# Design review: a nanobody against an AtuA-like ferredoxin-fold protein

The target was a bacterial AtuA-like ferredoxin-fold domain-containing protein.

Target sequence: MKLKDVAHGRTGDKGDISNISVIAYRDEDYPMLKEKVTAEKVKEYFSEICKGEVVRYEIDSICAMNFVLDKTLGGGVTRSLAHDKHGKALVMALMEMEI

Starting nanobody, numbered sequentially along its chain: QVQLQESGGGLVQAGGSLRLSCAASGRIDRFDAVGWYRQAPGKEREFVATITRNGKTYYADSVKGRFTISRDNAKNTVYLQMNSLKPEDTAVYYCAAIQFRRAGGRLYDLIFDMYWGQGTQVTVSS

Structure prediction before any mutation:
Amino acid sequence: MKLKDVAHGRTGDKGDISNISVIAYRDEDYPMLKEKVTAEKVKEYFSEICKGEVVRYEIDSICAMNFVLDKTLGGGVTRSLAHDKHGKALVMALMEMEI
Amino acid sequence: QVQLQESGGGLVQAGGSLRLSCAASGRIDRFDAVGWYRQAPGKEREFVATITRNGKTYYADSVKGRFTISRDNAKNTVYLQMNSLKPEDTAVYYCAAIQFRRAGGRLYDLIFDMYWGQGTQVTVSS
């Protein structure tokens, strides 16, 4: 089962901080998503392009999580990863993750 | 209108300690998280530590065991206790607050709001 089967993903940026929102389609799936989609799994999944920390914020009231990624490959790359190709690839790659 | 003001920076010798404070103009418990980033000359700004509304803490690997983040809701203040300081810790330290909002009318839109302080200089001499 892939993350995209049970959740919606979006890239959101504020300045040079990149983040990925993961929002459960159904509230019933949110506890399973919290268990399976950890900051540690996301950091490992993107280990070749993210050299900094990954922090997972939990927004339980709306069954959502946000992963904030620091120090992506190439320094000020946060704005580059929000670029059409790179930002879309990051979100699309995460949504293909097996859970 | 949110304003964050850092204090407690300064010059300290290696091995020393400093405590940074971040005071909010409004209620600090409105934020989903409040934390610290730092930027050394010629480097990218990097994550240091954060504390969530529920009191959960996260640290960059480079500061684990040396830095402690805490929050006092009554004083509307987040603190960063920095011990065993190294010259590599020299940077401008920025307080940052995070708030998540759902966009009205769109089921799956989550807005990520981030607010920054002005920064406080920490200099660690050999």

All structures and changes in binding described here were predicted, not measured.

## 1. L110G

The variant carrying L110G ranked far lower than the starting design, which remained the incumbent. In the binder's CDR3, L110 had rested against target S21 and I62. Glycine left no side chain to cover that surface, and the complex could no longer be modelled with confidence. Lost hydrophobic contact and a more flexible loop were both plausible causes.

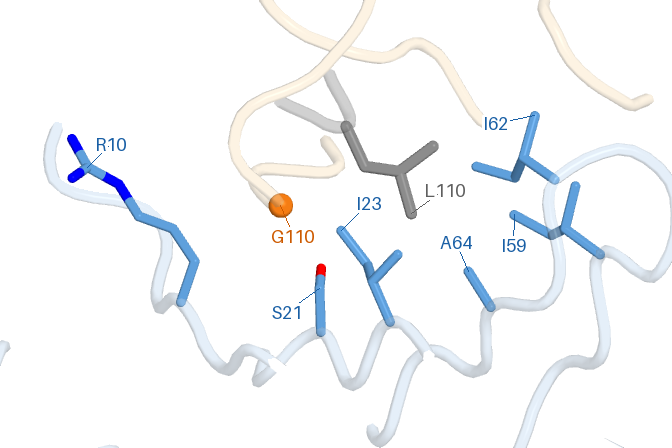
L110G beside target R10, S21, I23, I59, I62 and A64, with the old side chain in gray, the new residue in orange and the target's residues in blue. In every panel, a dashed line is a polar contact in that particular model; the discussion ignores those that don't recur across predictions.

## 2. Y58W+D109R+L110W

Y58W+D109R+L110W was predicted to bind far more weakly than the incumbent. Y58 in CDR2 had touched target V55 and hydrogen-bonded to the R56 backbone, while in CDR3, D109 had formed a salt bridge with target R10 and L110 had met S21 and I62. No reliable pose emerged. Arginine probably turned attraction to R10 into repulsion, and either tryptophan may have been too bulky, but these effects were not separated.

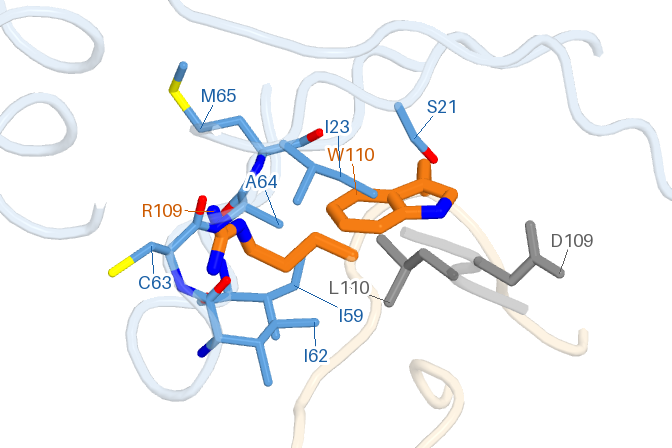
L110W and D109R, laid onto the incumbent's pose, with target S21, I23, I59, I62, C63, A64 and M65.

## 3. K56F

K56F made a poorer predicted binder and was not kept. The CDR2 lysine had only grazed target E58, yet with phenylalanine the binder's placement became uncertain. Opposite charges attract even without close contact, so a positive side chain may have suited this acidic neighbour better than a nonpolar ring.

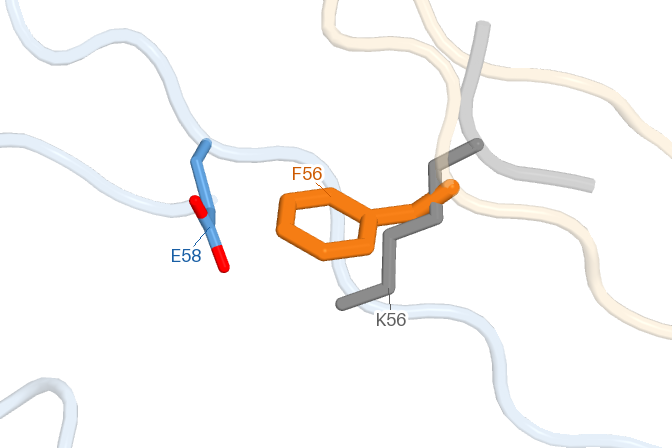
K56F beside target E58.

## 4. V34I

With V34I, the design ranked higher and became the incumbent. Neither valine nor isoleucine at this CDR1 position held a lasting contact with the target. Elsewhere, binder T50 gained a hydrogen bond to target Y57, and binder L110 reached target I23. This position usually faces the nanobody's core, so the extra carbon may have acted indirectly, by adjusting how the binding loops were supported.

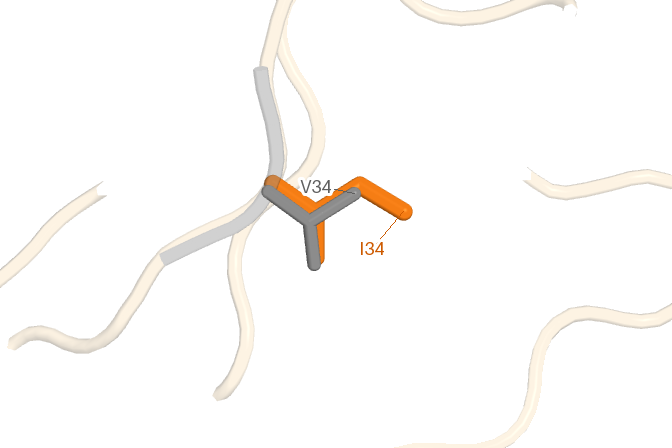
V34I, with no target residue close enough to be drawn.

## 5. L110I+F112I+M114L

Added to the V34I incumbent, L110I+F112I+M114L gave a much poorer predicted binder. These CDR3 residues had covered a broad stretch of the target: L110 lay against S21, I23 and I62, F112 against K14, N19 and V68, and M114 against I17. Although every replacement was hydrophobic, the variant had no dependable binding geometry. That suggested side-chain shape mattered here, without showing which mutation cost most.

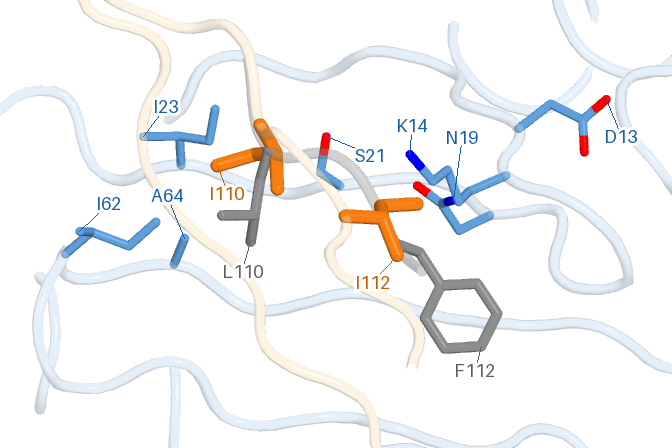
L110I and F112I with target D13, K14, N19, S21, I23, I62 and A64.

## 6. T50V+K56Y+Y108L

T50V+K56Y+Y108L ranked far below the incumbent. In the incumbent's CDR2, T50 touched and hydrogen-bonded to target Y57, and K56 formed a salt bridge with target E58. Y108 in CDR3 made a backbone hydrogen bond to target H8. The mutations removed the threonine hydroxyl, the positive charge and the CDR3 aromatic ring together. Any of these could have contributed, and the modelled complex was too uncertain to show new contacts.

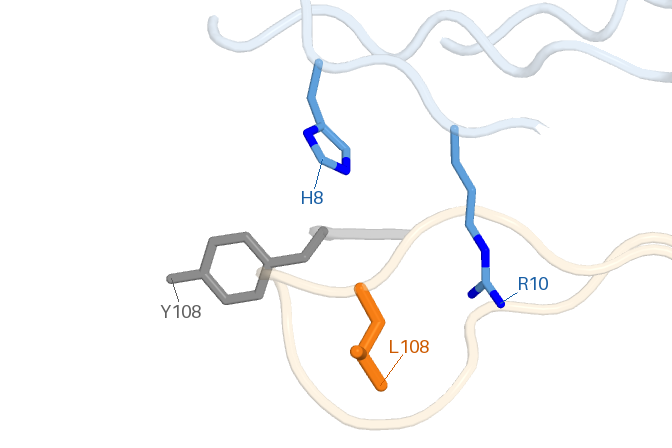
Y108L, superimposed on the incumbent's pose, with target H8 and R10.

## 7. T50E+Y58G+M114L

Predicted binding was much weaker for T50E+Y58G+M114L. Binder T50 had engaged target Y57, binder Y58 had met V55 and the R56 backbone, and binder M114 had touched I17. The variant could not be placed reliably. Glutamate probably brought a charge into a space suited to a small neutral residue, and glycine removed the ring that covered V55. M114L was never tested alone, so its share was unknown.

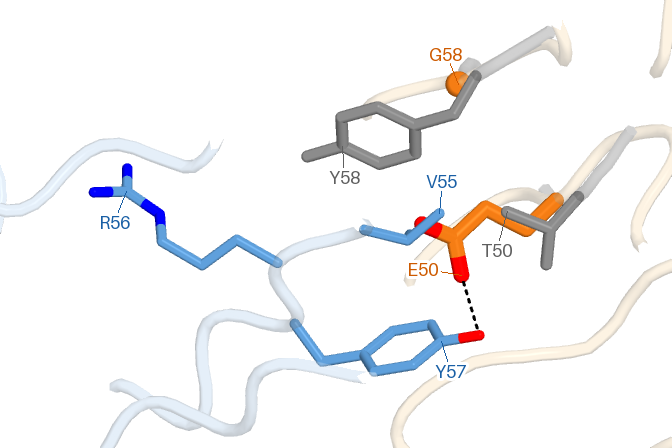
T50E and Y58G with target V55, R56 and Y57.

## 8. L110W

On its own, L110W ranked far lower than the incumbent. The leucine had fitted against target S21, I23 and I62, whereas tryptophan yielded no convincing complex. Taken with L110G, this suggested a patch that needed filling but had limited room, with glycine too small and an indole ring too large.

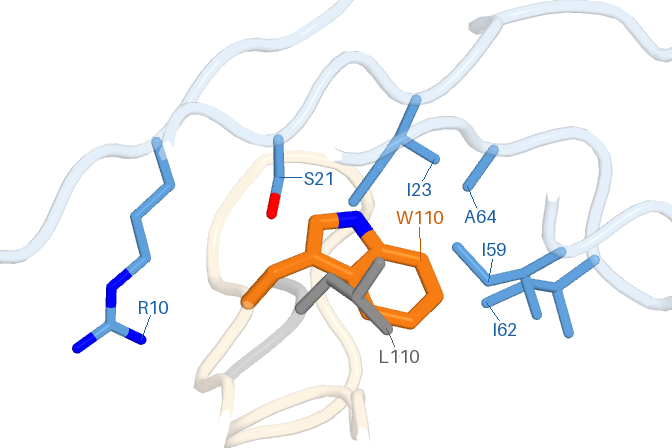
L110W, laid onto the incumbent's pose, with target R10, S21, I23, I59, I62 and A64.

## 9. R30D+F31Y+R106G

R30D+F31Y+R106G was a far poorer predicted binder, leaving the incumbent in place. Positions 30 and 31 in CDR1 and 106 in CDR3 made no persistent target contact before or after. Even so, the binder lost the F47 backbone hydrogen bond to target D70, the T50 hydrogen bond to Y57 and the K56 salt bridge to E58. It gained a T50 contact with target V55 and a D61 salt bridge with target K43. Local contacts did not explain this shift, though a more negative net charge or altered loop shapes might have caused it.

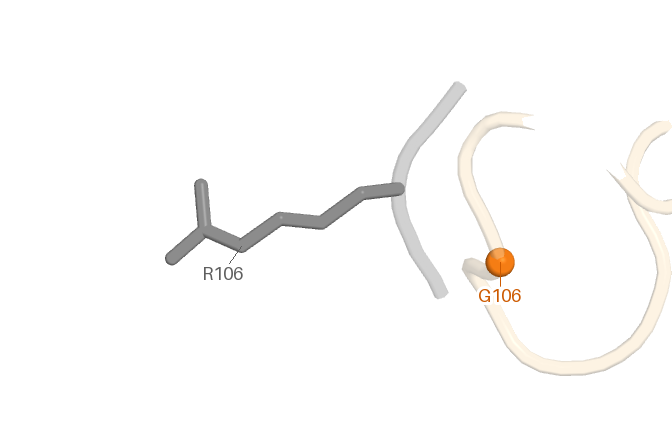
R106G, with no target residue near enough to be shown.

## 10. F100L+A103G+M114W

The CDR3 combination F100L+A103G+M114W was predicted to bind much more weakly. F100 had lain across target Y57, I59 and N66, M114 had touched target I17, and A103 had no regular partner. The variant's position on the target was unresolved. A smaller side chain at 100, a looser backbone at 103 and crowding at 114 were all possible reasons.

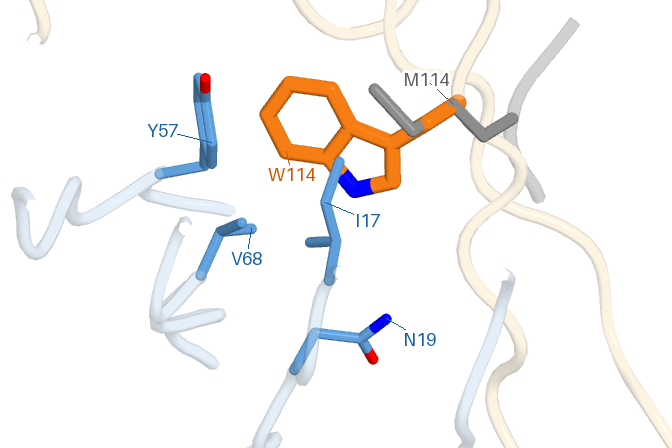
M114W with target I17, N19, Y57 and V68.

## 11. F31Y+T52A+R101T

F31Y+T52A+R101T was predicted to bind more tightly, and these mutations joined V34I in the incumbent. Positions 31 in CDR1 and 101 in CDR3 had no stable target contact in either form. In CDR2, T52 had leaned on target Y57, which alanine only brushed. Meanwhile binder Y58 gained contact with Y57, F100 reached target N19, and Y108 hydrogen-bonded to the backbone of target I62.

The smaller residue at 52 may have let its neighbours settle closer, but no single mutation could be credited. F31Y had also appeared in variant 9, so it was evidently tolerated with these different partners.

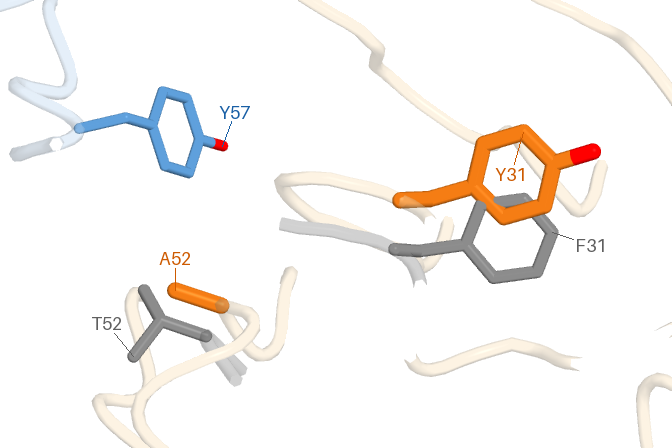
T52A and F31Y with target Y57.

## 12. Y108I

Against the new incumbent, Y108I ranked far lower. The CDR3 tyrosine had contacted target I23 and I62 while hydrogen-bonding to the I62 backbone. Isoleucine gave no trustworthy pose. It kept hydrophobic character but lacked the ring's reach and the hydroxyl, either of which this site may have needed.

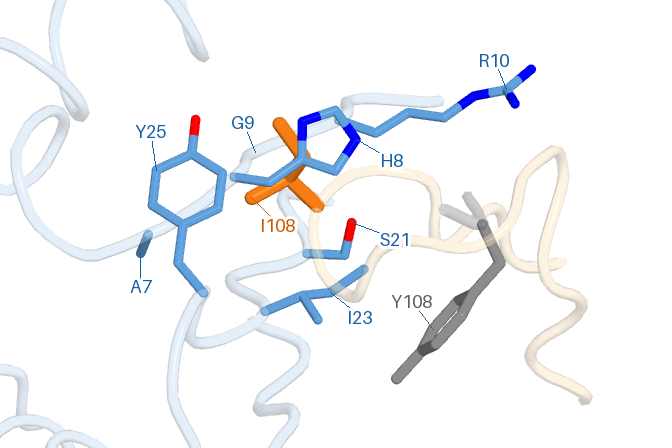
Y108I, overlaid on the incumbent's pose, with target A7, H8, G9, R10, S21, I23 and Y25.

## 13. Y58Q

Y58Q produced a poorer predicted binder than the incumbent. Glutamine preserved this CDR2 position's contact with target V55 and its hydrogen bond to the R56 backbone, but no longer touched Y57. In CDR3, F100 lost contact with target N19, F112 lost target G12, and D109 lost its hydrogen bond to target H8. The aromatic ring therefore seemed to provide support that the hydrogen bond alone could not.

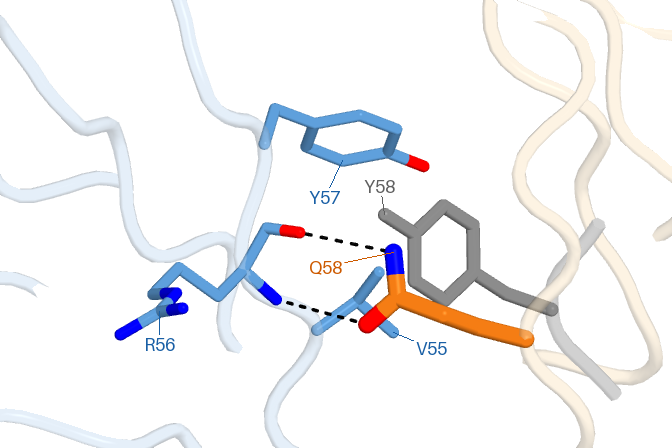
Y58Q with target V55, R56 and Y57.

## 14. T50V

With T50V alone, the binder was predicted to bind far more weakly. T50 had both touched and hydrogen-bonded to target Y57, and the valine variant could not be positioned with confidence. Valine is close to threonine in size and shape but has a methyl in place of the hydroxyl, which pointed to that polar group as the important feature. This mutation may also have accounted for much of the drop in variant 6.

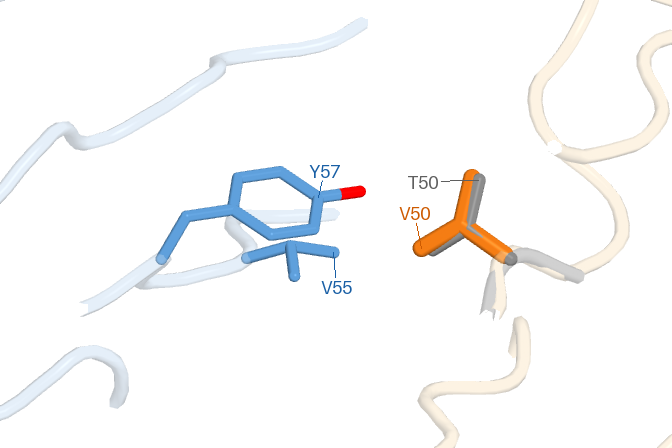
T50V, laid onto the incumbent's pose, with target V55 and Y57.

## 15. F100Y+Y108L+D113I

F100Y+Y108L+D113I ranked much lower than the incumbent. Within CDR3, F100 had nestled among target N19, Y57, I59, N66 and V68, Y108 had engaged target I23 and I62, and D113 had formed a salt bridge with target K14. No well-defined complex was predicted. Isoleucine could not keep the charge pair, leucine lacked the same ring and hydroxyl as in Y108I, and an added hydroxyl at 100 may have been hard to bury. Their separate costs were unknown.

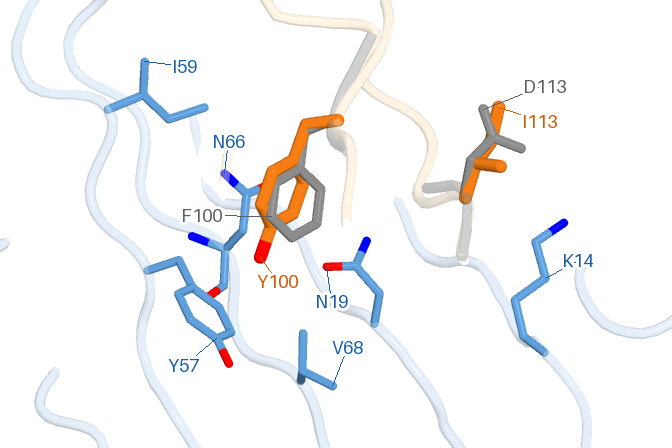
F100Y and D113I, superimposed on the incumbent's pose, with target K14, N19, Y57, I59, N66 and V68.

## 16. A33Y

A33Y was a far poorer predicted binder and was not retained. The CDR1 alanine had touched target Y57. Tyrosine kept that contact, reached target E58 and hydrogen-bonded to its backbone, but the wider interface rearranged. Binder Y37 left target I17 and hydrogen-bonded to Y57, while binder E46 lost its salt bridge with target K71. New hydrogen bonds joined the binder's F47 backbone to target E53 and binder Y58 to target E58, and binder E44 was no longer near the like-charged target D16. Despite those apparent gains, the large ring probably pushed the binder into a less favorable orientation.

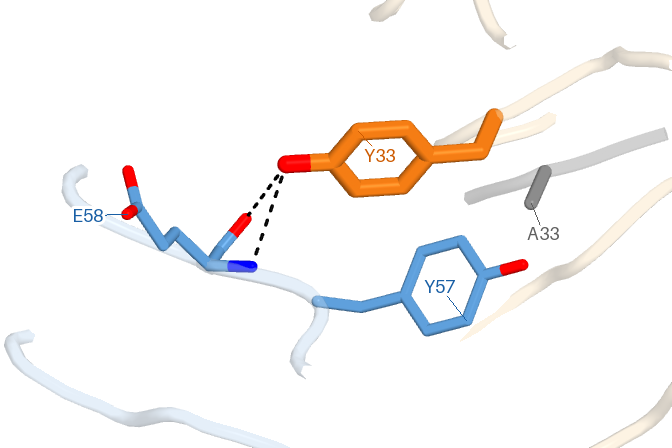
A33Y with target Y57 and E58.

## The final design and what the predictions favor

The best design was variant 11, which carried F31Y+V34I+T52A+R101T relative to the start. It ranked far higher than the starting design, and its interface was confidently predicted. None of the retained mutations made substantial target contact, so their benefit appeared to come from better seating of other residues.

Final sequence: QVQLQESGGGLVQAGGSLRLSCAASGRIDRYDAIGWYRQAPGKEREFVATIARNGKTYYADSVKGRFTISRDNAKNTVYLQMNSLKPEDTAVYYCAAIQFTRAGGRLYDLIFDMYWGQGTQVTVSS

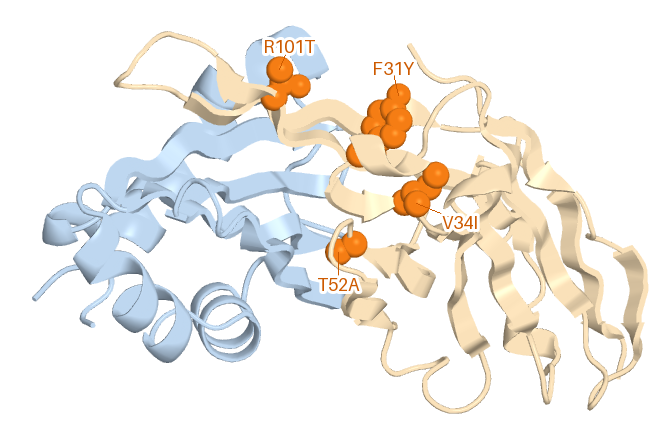
The whole final complex, with the target in pale blue, the binder in pale orange and the side chains that differ from the start as orange spheres.

Around target Y57, the predictions favor a binder with a small residue at 33, a small hydroxyl-bearing residue at 50 and an aromatic ring at 58. Against target I23 and I62, they favor tyrosine at 108 and a medium-sized hydrophobe, leucine, at 110. Binder F100, F112 and M114 covered much of the adjoining strand surface and appear worth preserving, although they were changed only in combinations. Framework Y37, F47 and W116 also contributed contacts but were never varied.

The favored charge pattern pairs binder K56 with target E58, D109 with R10, D113 with K14 and E46 with K71, though only K56 was tested alone. The predictions argue against bulk at 33, glycine or tryptophan at 110, loss of the hydroxyl at 50 and loss of the tyrosine at 58 or 108. They favor keeping these contact residues intact and making cautious changes to the positions that support them.